# Side-chain replacements in a nanobody designed against a site-specific integrase

The target is a site-specific integrase from Cyclobacteriaceae, possibly a single domain of it, with the sequence: MTQNELDGLFNLDLSKDKRLDQVRDVFCFSCVTGFRYSDLEQLRREHIKEREIRLTIKKTKEALIVPLNVYSKLILEKYKERAYPLPVISNQKFNKYIKELCEKAEINEPLEIIRFRGAEKISKIYPKYKVISAHTGRKTFATLSLEKGIPAETVMKITGHADYKSFQRYVKVTEERKRNEMQKAWGAP

The starting design is a nanobody of 123 residues: QVQLQESGGGLVQAGGSLRLSCAASGRLSNLFLMGWFRQAPGKEREFVTAIYRRDGKTNYADSVKGRFTISRDNAKNTAYLQMNSLKPEDTAVYYCAGRYHVLDEDPTDMEYWGQGTQVTVSS

Folding the sequences together gives this model.
Amino acid sequence: MTQNELDGLFNLDLSKDKRLDQVRDVFCFSCVTGFRYSDLEQLRREHIKEREIRLTIKKTKEALIVPLNVYSKLILEKYKERAYPLPVISNQKFNKYIKELCEKAEINEPLEIIRFRGAEKISKIYPKYKVISAHTGRKTFATLSLEKGIPAETVMKITGHADYKSFQRYVKVTEERKRNEMQKAWGAP
Amino acid sequence: QVQLQESGGGLVQAGGSLRLSCAASGRLSNLFLMGWFRQAPGKEREFVTAIYRRDGKTNYADSVKGRFTISRDNAKNTAYLQMNSLKPEDTAVYYCAGRYHVLDEDPTDMEYWGQGTQVTVSS
Repeated sequence: MTQNELDGLFNLDLSKDKRLDQVRDVFCFSCVTGFRYSDLEQLRREHIKEREIRLTIKKTKEALIVPLNVYSKLILEKYKERAYPLPVISNQKFNKYIKELCEKAEINEPLEIIRFRGAEKISKIYPKYKVISAHTGRKTFATLSLEKGIPAETVMKITGHADYKSFQRYVKVTEERKRNEMQKAWGAP
Repeated sequence: QVQLQESGGGLVQAGGSLRLSCAASGRLSNLFLMGWFRQAPGKEREFVTAIYRRDGKTNYADSVKGRFTISRDNAKNTAYLQMNSLKPEDTAVYYCAGRYHVLDEDPTDMEYWGQGTQVTVSS
């Protein structure tokens, strides 16, 4: 997701739809922390510190340290009276409602999806909201963090990526966005 | 983009009151932050007040605390500035300003500006 799309979701008035209001907050939280669904579900108040979230990965016993920011602070404050920090629902419902949310936010730019059926090239166009899911939050965090100039190795530590090669796709996407912005500002060669 | 349109400026006697309005329109008009700046002749533009969309938190310049009140109507994408106990020193062009992006906690960091409305306070 782009910065404009993230801020559009964050600014969207959902006061009359508690279900989507909560889904928006949890999804935006994933976009600004890089947490996977399993991390969001595990999050407890003991993990939240003054300037960061510290979550121990069960499998490796390593601490995942995620800085707080304006987005995450405002979301956590909204839910401060709940037993758990975030109103997380089932993964299946979360993925379904994310698509509803993004449709309501008019995140609908056409995306061409190309598939091969043997040697045959099959192209279909989908509105963007149909291809957004819980995993999109982590992708958004990585790409926006790189666009803001955070070094790739720092972003990888925050997200828990061990292998730069698996992370490299976010670096390539970010460089393409920068090139397009330069062309808009200075003109194409 | 976002267009900001101020209204409600004018001439008022010292001790009087005025209410300014600012309507945001266009794409991205659901602004995270809305506020007011002012510029007196021969002076730099200065921060007056701002209000956040999500929690309604406000910030005020010291020179206007207790006299000015900012509010917003998110459904109308409109901010209001109630100015009470006006002084000749409040004479300025008042600019509505807004920010769409969340970015940081700085209430003075604005992306969009109105054309301004004159407020004149006579002694």

Numbering is sequential along each chain and follows no antibody scheme. The site on the target is mostly helical. Phe10, Val70, Tyr71 and Leu74 offer a hydrophobic surface, bordered by polar residues such as Asn4, Asp7, Asn11 and Asp25, and the nanobody approaches it with all three CDR loops. Every structure here is computed rather than measured, and each reported effect rests on a prediction of the interface. Each step is compared with the running best, initially the starting design.

## 1. Arg54Asp

Arg54, in the binder's CDR2, packs against the target's Phe10 and Leu74 and forms a salt bridge with Asp25, despite lying near the positive Arg24 and Lys78. Replacing it with aspartate brings a large predicted loss, and the starting design is kept. The variant cannot be placed reliably on the target. A short, acidic side chain probably gives up the hydrophobic packing and turns the attraction to Asp25 into repulsion.

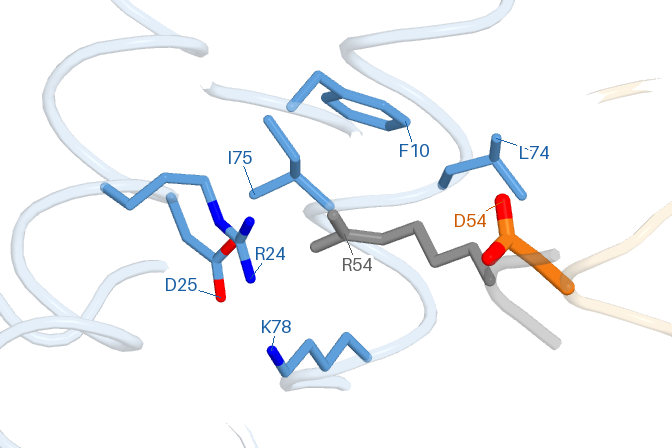
Arg54Asp near the target's Phe10, Asp25 and Leu74, with the old side chain in gray, the new one in orange and target residues in blue. Dashes in these pictures mark polar contacts in a single prediction; the text counts only contacts that most of the models share.

## 2. Phe32Asn

In CDR1, the ring of Phe32 rests on the target's Phe10 and Leu74. Asparagine at this position is disfavored by the calculation and is not retained. Again no dependable pose emerges, plausibly because a small polar amide is a poor partner for two hydrophobic side chains.

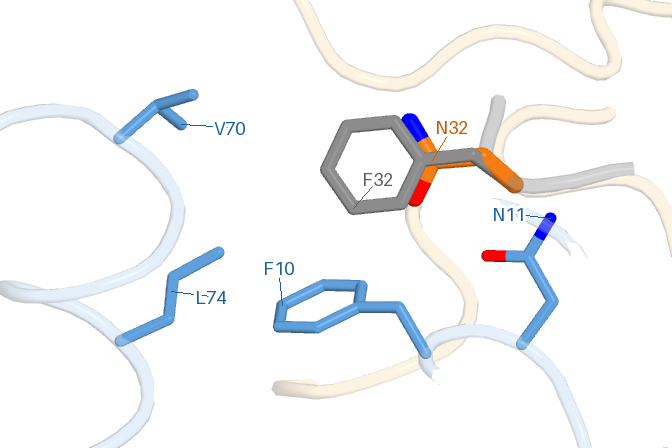
Phe32Asn beside the target's Phe10 and Leu74.

## 3. Leu28Gly

Leu28, also in CDR1, only grazes the target's Asn4. The glycine variant ranks worse, so leucine stays. Gly28 makes no lasting contact, but so little is lost that the contacts hardly explain the result. Glycine may leave the loop too flexible.

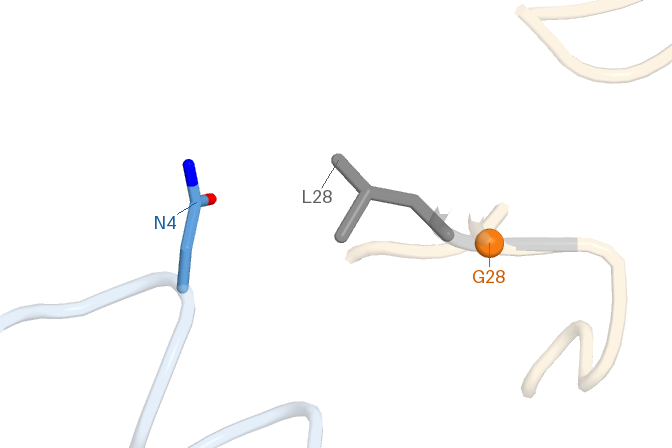
Leu28Gly with the target's Asn4.

## 4. Tyr100Arg

Tyr100, in CDR3, packs on the target's Asn4 and Asp7 and hydrogen-bonds to the backbone of Asn4 and Gly8, while its own backbone bonds to Asn11. With arginine here, predicted affinity increases, and the variant becomes the running best.

Arg100 keeps only the backbone bond to Asn11, but contacts shift elsewhere. The binder's Arg27 gains a salt bridge to the target's Glu106, and its Asp55 and Leu103 settle against the target's Leu74 and Tyr71, respectively. The binder's His101 stops packing on Asp7, and its Glu105 leaves Val70. The benefit may come from this resettling, or from added positive charge near the target's Asp7.

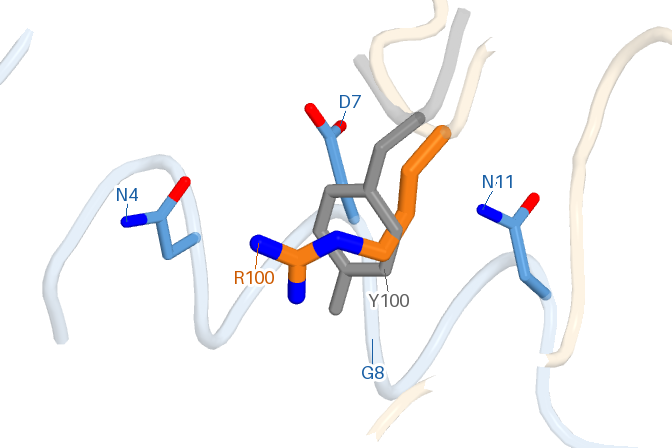
Tyr100Arg among the target's Asn4, Asp7, Gly8 and Asn11.

## 5. Arg27Lys

This replacement puts lysine in place of CDR1's Arg27, the salt-bridge partner of the target's Glu106. The modelled interaction is essentially unchanged, and the running best keeps its arginine. Lys27 merely brushes Glu106, which suggests that a nearby positive charge can serve without a well-formed bridge.

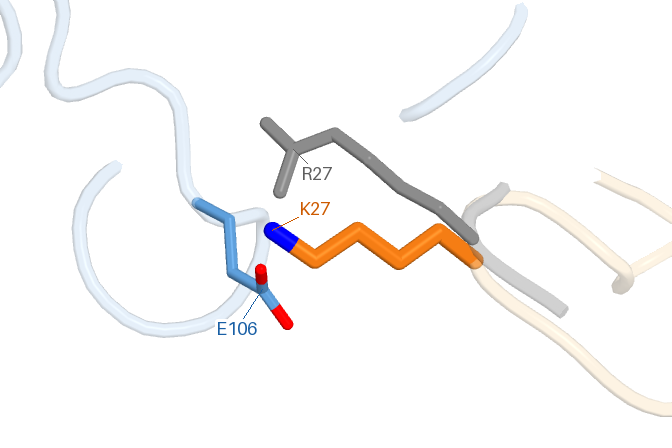
Arg27Lys with the target's Glu106.

## 6. Phe32Trp

The binder's Phe32, which covers the target's Phe10 and Leu74, is exchanged for the larger tryptophan. The modelled interaction gets weaker, and phenylalanine remains. Trp32 touches the same two residues, so no lost contact accounts for the change. Together with the asparagine result, this suggests a hydrophobic spot best fitted by a single ring.

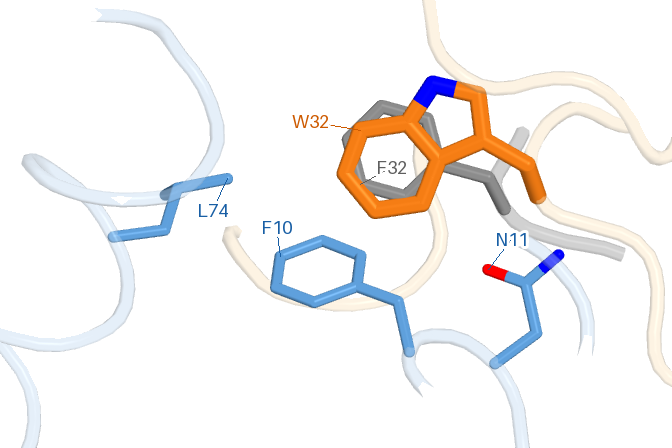
Phe32Trp against the target's Phe10, Asn11 and Leu74.

## 7. Arg27Asp, Arg53Leu and Leu103His

Three binder residues change together. Arg27 pairs with the target's Glu106, Arg53 in CDR2 packs on Asn11 and hydrogen-bonds to its backbone, and Leu103 in CDR3 lies against Tyr71. The combination ranks far worse and is discarded, and its position on the target is uncertain. Aspartate could repel Glu106, leucine has no side-chain donor for Asn11, and histidine is a more polar partner for Tyr71, but these effects cannot be separated.

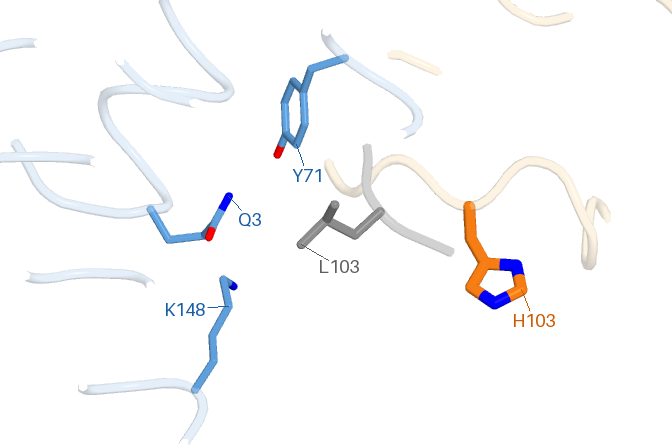
Leu103His, laid onto the earlier design's pose, with the target's Gln3, Tyr71 and Lys148.

## 8. Asn30His, Leu31Pro and Arg54Leu

In the binder, Asn30 packs on the target's Asn11, Leu31 has no steady partner, and Arg54 contacts Phe10 and bridges to Asp25. When all three are replaced, predicted affinity decreases sharply, and the running best stands. No trustworthy pose is found. Leucine cannot form the salt bridge and proline may distort CDR1, although no single replacement can be assigned the loss.

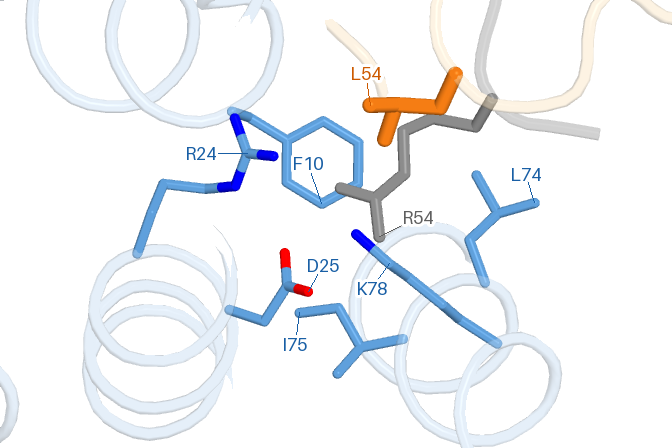
Arg54Leu with the target's Phe10, Arg24, Asp25 and Leu74.

## 9. Arg27Tyr

Here an uncharged aromatic ring replaces the binder's Arg27, which pairs with the target's Glu106. The calculation strongly disfavors the variant, and it is dropped.

Tyr27 only skims the target's Glu5 and Glu106. The binder's Leu28 and Arg100 gain contacts with the target's Asn4, and Arg100 also with Asp7, while the binder's Asp55 and Val102 lose their packing on Leu74 and Asp7, respectively. Since lysine is tolerated with an equally light touch, positive charge is probably what this acidic edge of the site favors.

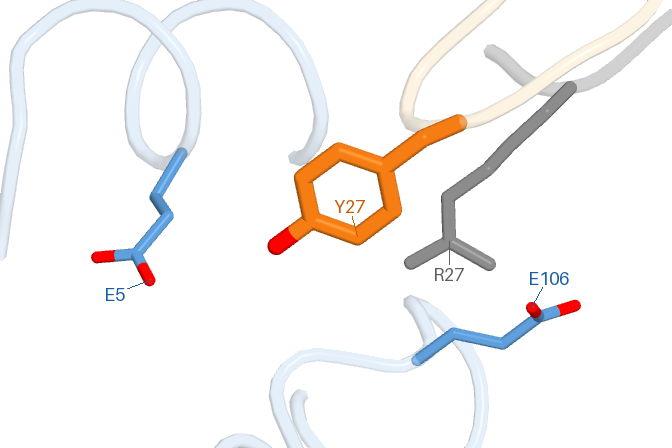
Arg27Tyr near the target's Glu5 and Glu106.

## 10. His101Lys

His101, in CDR3, now makes only glancing contact with the target's Asn4 and Asp7. Lysine gives a predicted gain and is carried forward in the new running best. Lys101 itself scarcely touches Asp7, so direct contacts do not explain the gain. A full positive charge may attract the aspartate from a distance.

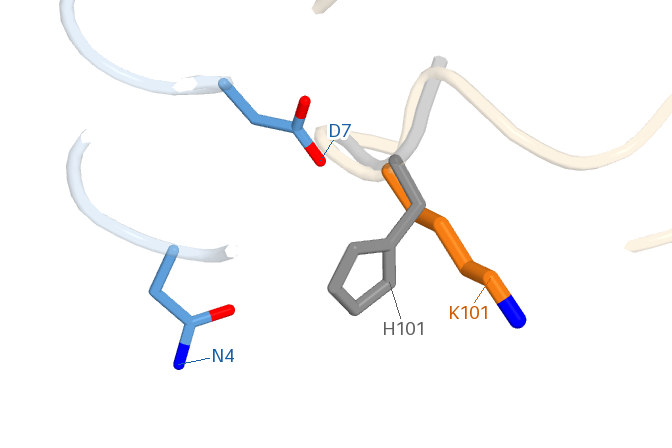
His101Lys near the target's Asn4 and Asp7.

## 11. Arg100Leu

The binder's Arg100, whose backbone bonds to the target's Asn11, is changed to leucine. The modelled interaction gets much weaker, and arginine is retained.

Leu100 keeps that bond and adds packing on Asn11. The binder's Arg54 also gains a hydrogen bond to the backbone of the target's Phe10, and the binder's Val102 reaches Val70. These additions do not account for a loss. Arginine outranks both tyrosine and leucine here, which points to charge as the useful property.

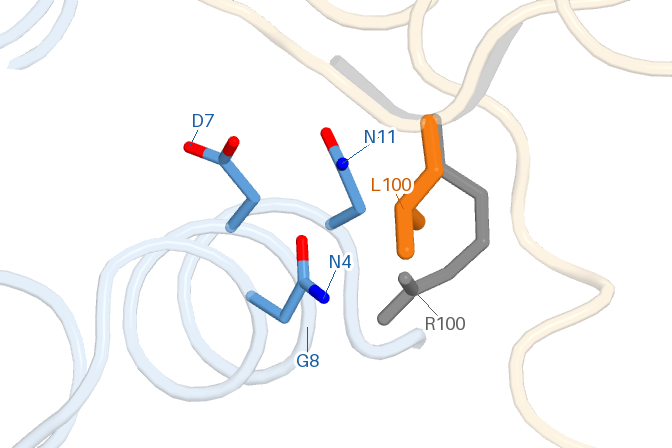
Arg100Leu among the target's Asn4, Asp7, Gly8 and Asn11.

## 12. Val102Leu

Val102, in CDR3, packs against the target's Asp7, Phe10 and Tyr71, and its backbone hydrogen-bonds to Asp7. Lengthening it to leucine causes a large predicted loss, so valine stays. The variant has no well-defined pose. Because both residues are hydrophobic, shape is the likely cause, with leucine too long for the space.

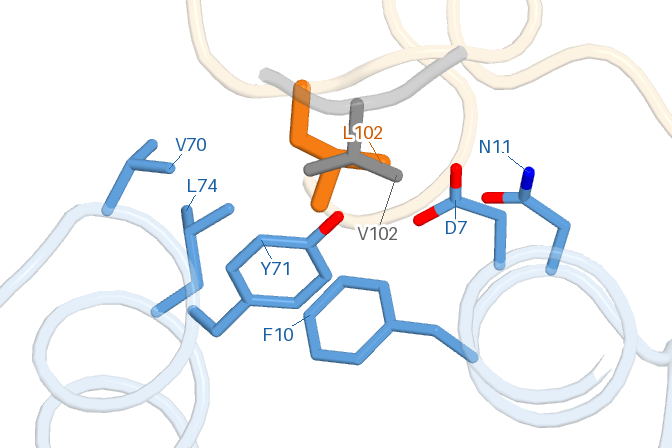
Val102Leu surrounded by the target's Asp7, Phe10, Val70 and Tyr71.

## 13. Leu103Phe

Phenylalanine replaces the binder's Leu103, which leans on the target's Tyr71. This variant ranks far worse and is set aside. Phe103 still packs on Tyr71, and the binder's Glu105 regains the target's Val70, but Val102 loses its backbone bond to Asp7. The bulkier ring may push CDR3 out of position.

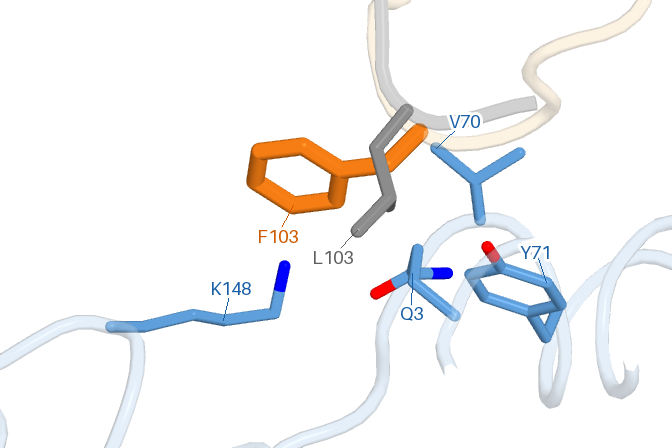
Leu103Phe with the target's Val70, Tyr71 and Lys148.

## 14. Arg54His, Lys57Arg and Lys101Ser

Of these binder residues, Arg54 contacts the target's Phe10, Leu74 and Asp25, Lys57 in CDR2 has no stable contact, and Lys101 lightly touches Asp7. Predicted affinity decreases steeply with the three replacements, and none is kept.

His54 packs on Phe10 and hydrogen-bonds to Asn11, but loses Leu74 and the Asp25 bridge. Arg57 remains unengaged, and Ser101 just grazes Asp7. The binder's Asn30, Ala75 and Arg100 gain contacts with the target's Asn11, Asp13 and Asp7, respectively, while its Phe32 leaves Phe10 and its Val102 loses the bond to Asp7. Removing two positive charges near aspartates is a plausible cause, though neither is tested alone here.

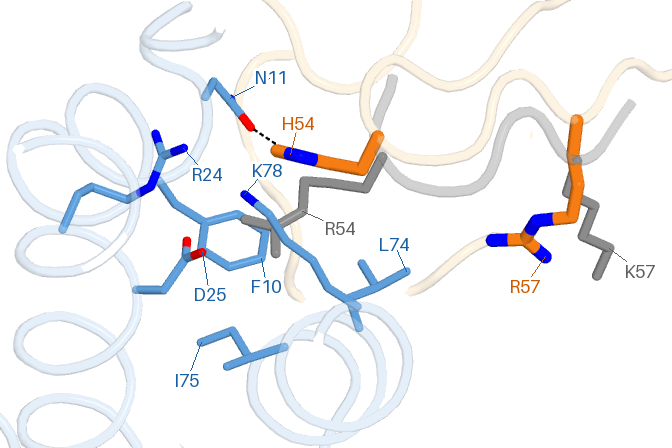
Arg54His and Lys57Arg with the target's Phe10, Asn11, Asp25 and Leu74.

## 15. Leu31Phe, Asp104Glu and Thr108Arg

Leu31, in CDR1, is in marginal contact with the target's Asn11, while Asp104 and Thr108, in CDR3, have no consistent partners. The three replacements together are favored by the calculation and become the running best.

Phe31 likewise only brushes Asn11, and Glu104 and Arg108 make no steady contact. The one addition is packing of the binder's Val102 on the target's Val70. The effect may be indirect, through loop shape or overall charge, and cannot be credited to any one replacement.

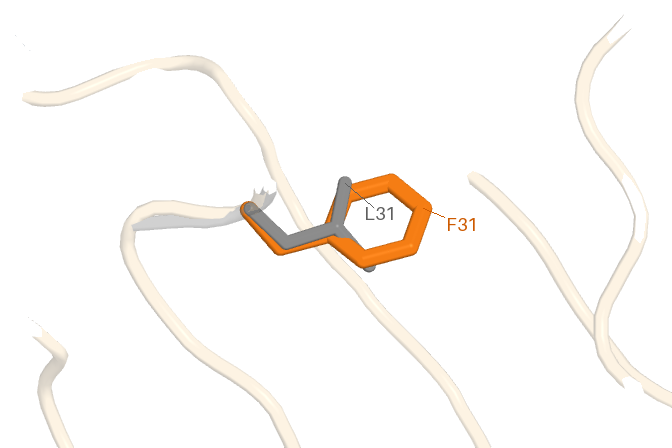
Close-up of Leu31Phe, with no target residue near enough to be drawn.

## The final design

The overall best carries Leu31Phe, Tyr100Arg, His101Lys, Asp104Glu and Thr108Arg. It ranks far better than the start, and its interface is predicted with confidence.

Its sequence is: QVQLQESGGGLVQAGGSLRLSCAASGRLSNFFLMGWFRQAPGKEREFVTAIYRRDGKTNYADSVKGRFTISRDNAKNTAYLQMNSLKPEDTAVYYCAGRRKVLEEDPRDMEYWGQGTQVTVSS

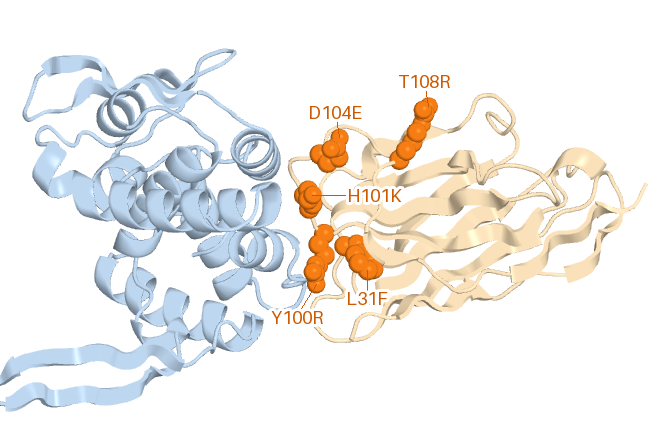
The final complex, with the target in pale blue, the binder in pale orange and side chains that differ from the start as orange spheres.

## What the predictions favor

The predictions favor a closely fitted hydrophobic center, in which the binder's Phe32, Val102 and Leu103 cover the target's Phe10, Val70, Tyr71 and Leu74. Enlarging any of these three is disfavored, as is a small polar residue at 32. The binder's Arg54 supplies both a long chain for packing and a charge for the target's Asp25, and every variant lacking it ranks far worse. The binder's Asn30, Arg53 and the backbone of Arg100 engage the target's Asn11, although the first two are never varied alone.

Around this center, the calculation prefers positive side chains on the binder: arginine or lysine at 27, facing the target's Glu106, and arginine at 100 and lysine at 101, near its Asp7. The changes to avoid, on these predictions, are removing or reversing those charges, crowding the hydrophobic center, and placing glycine at binder position 28.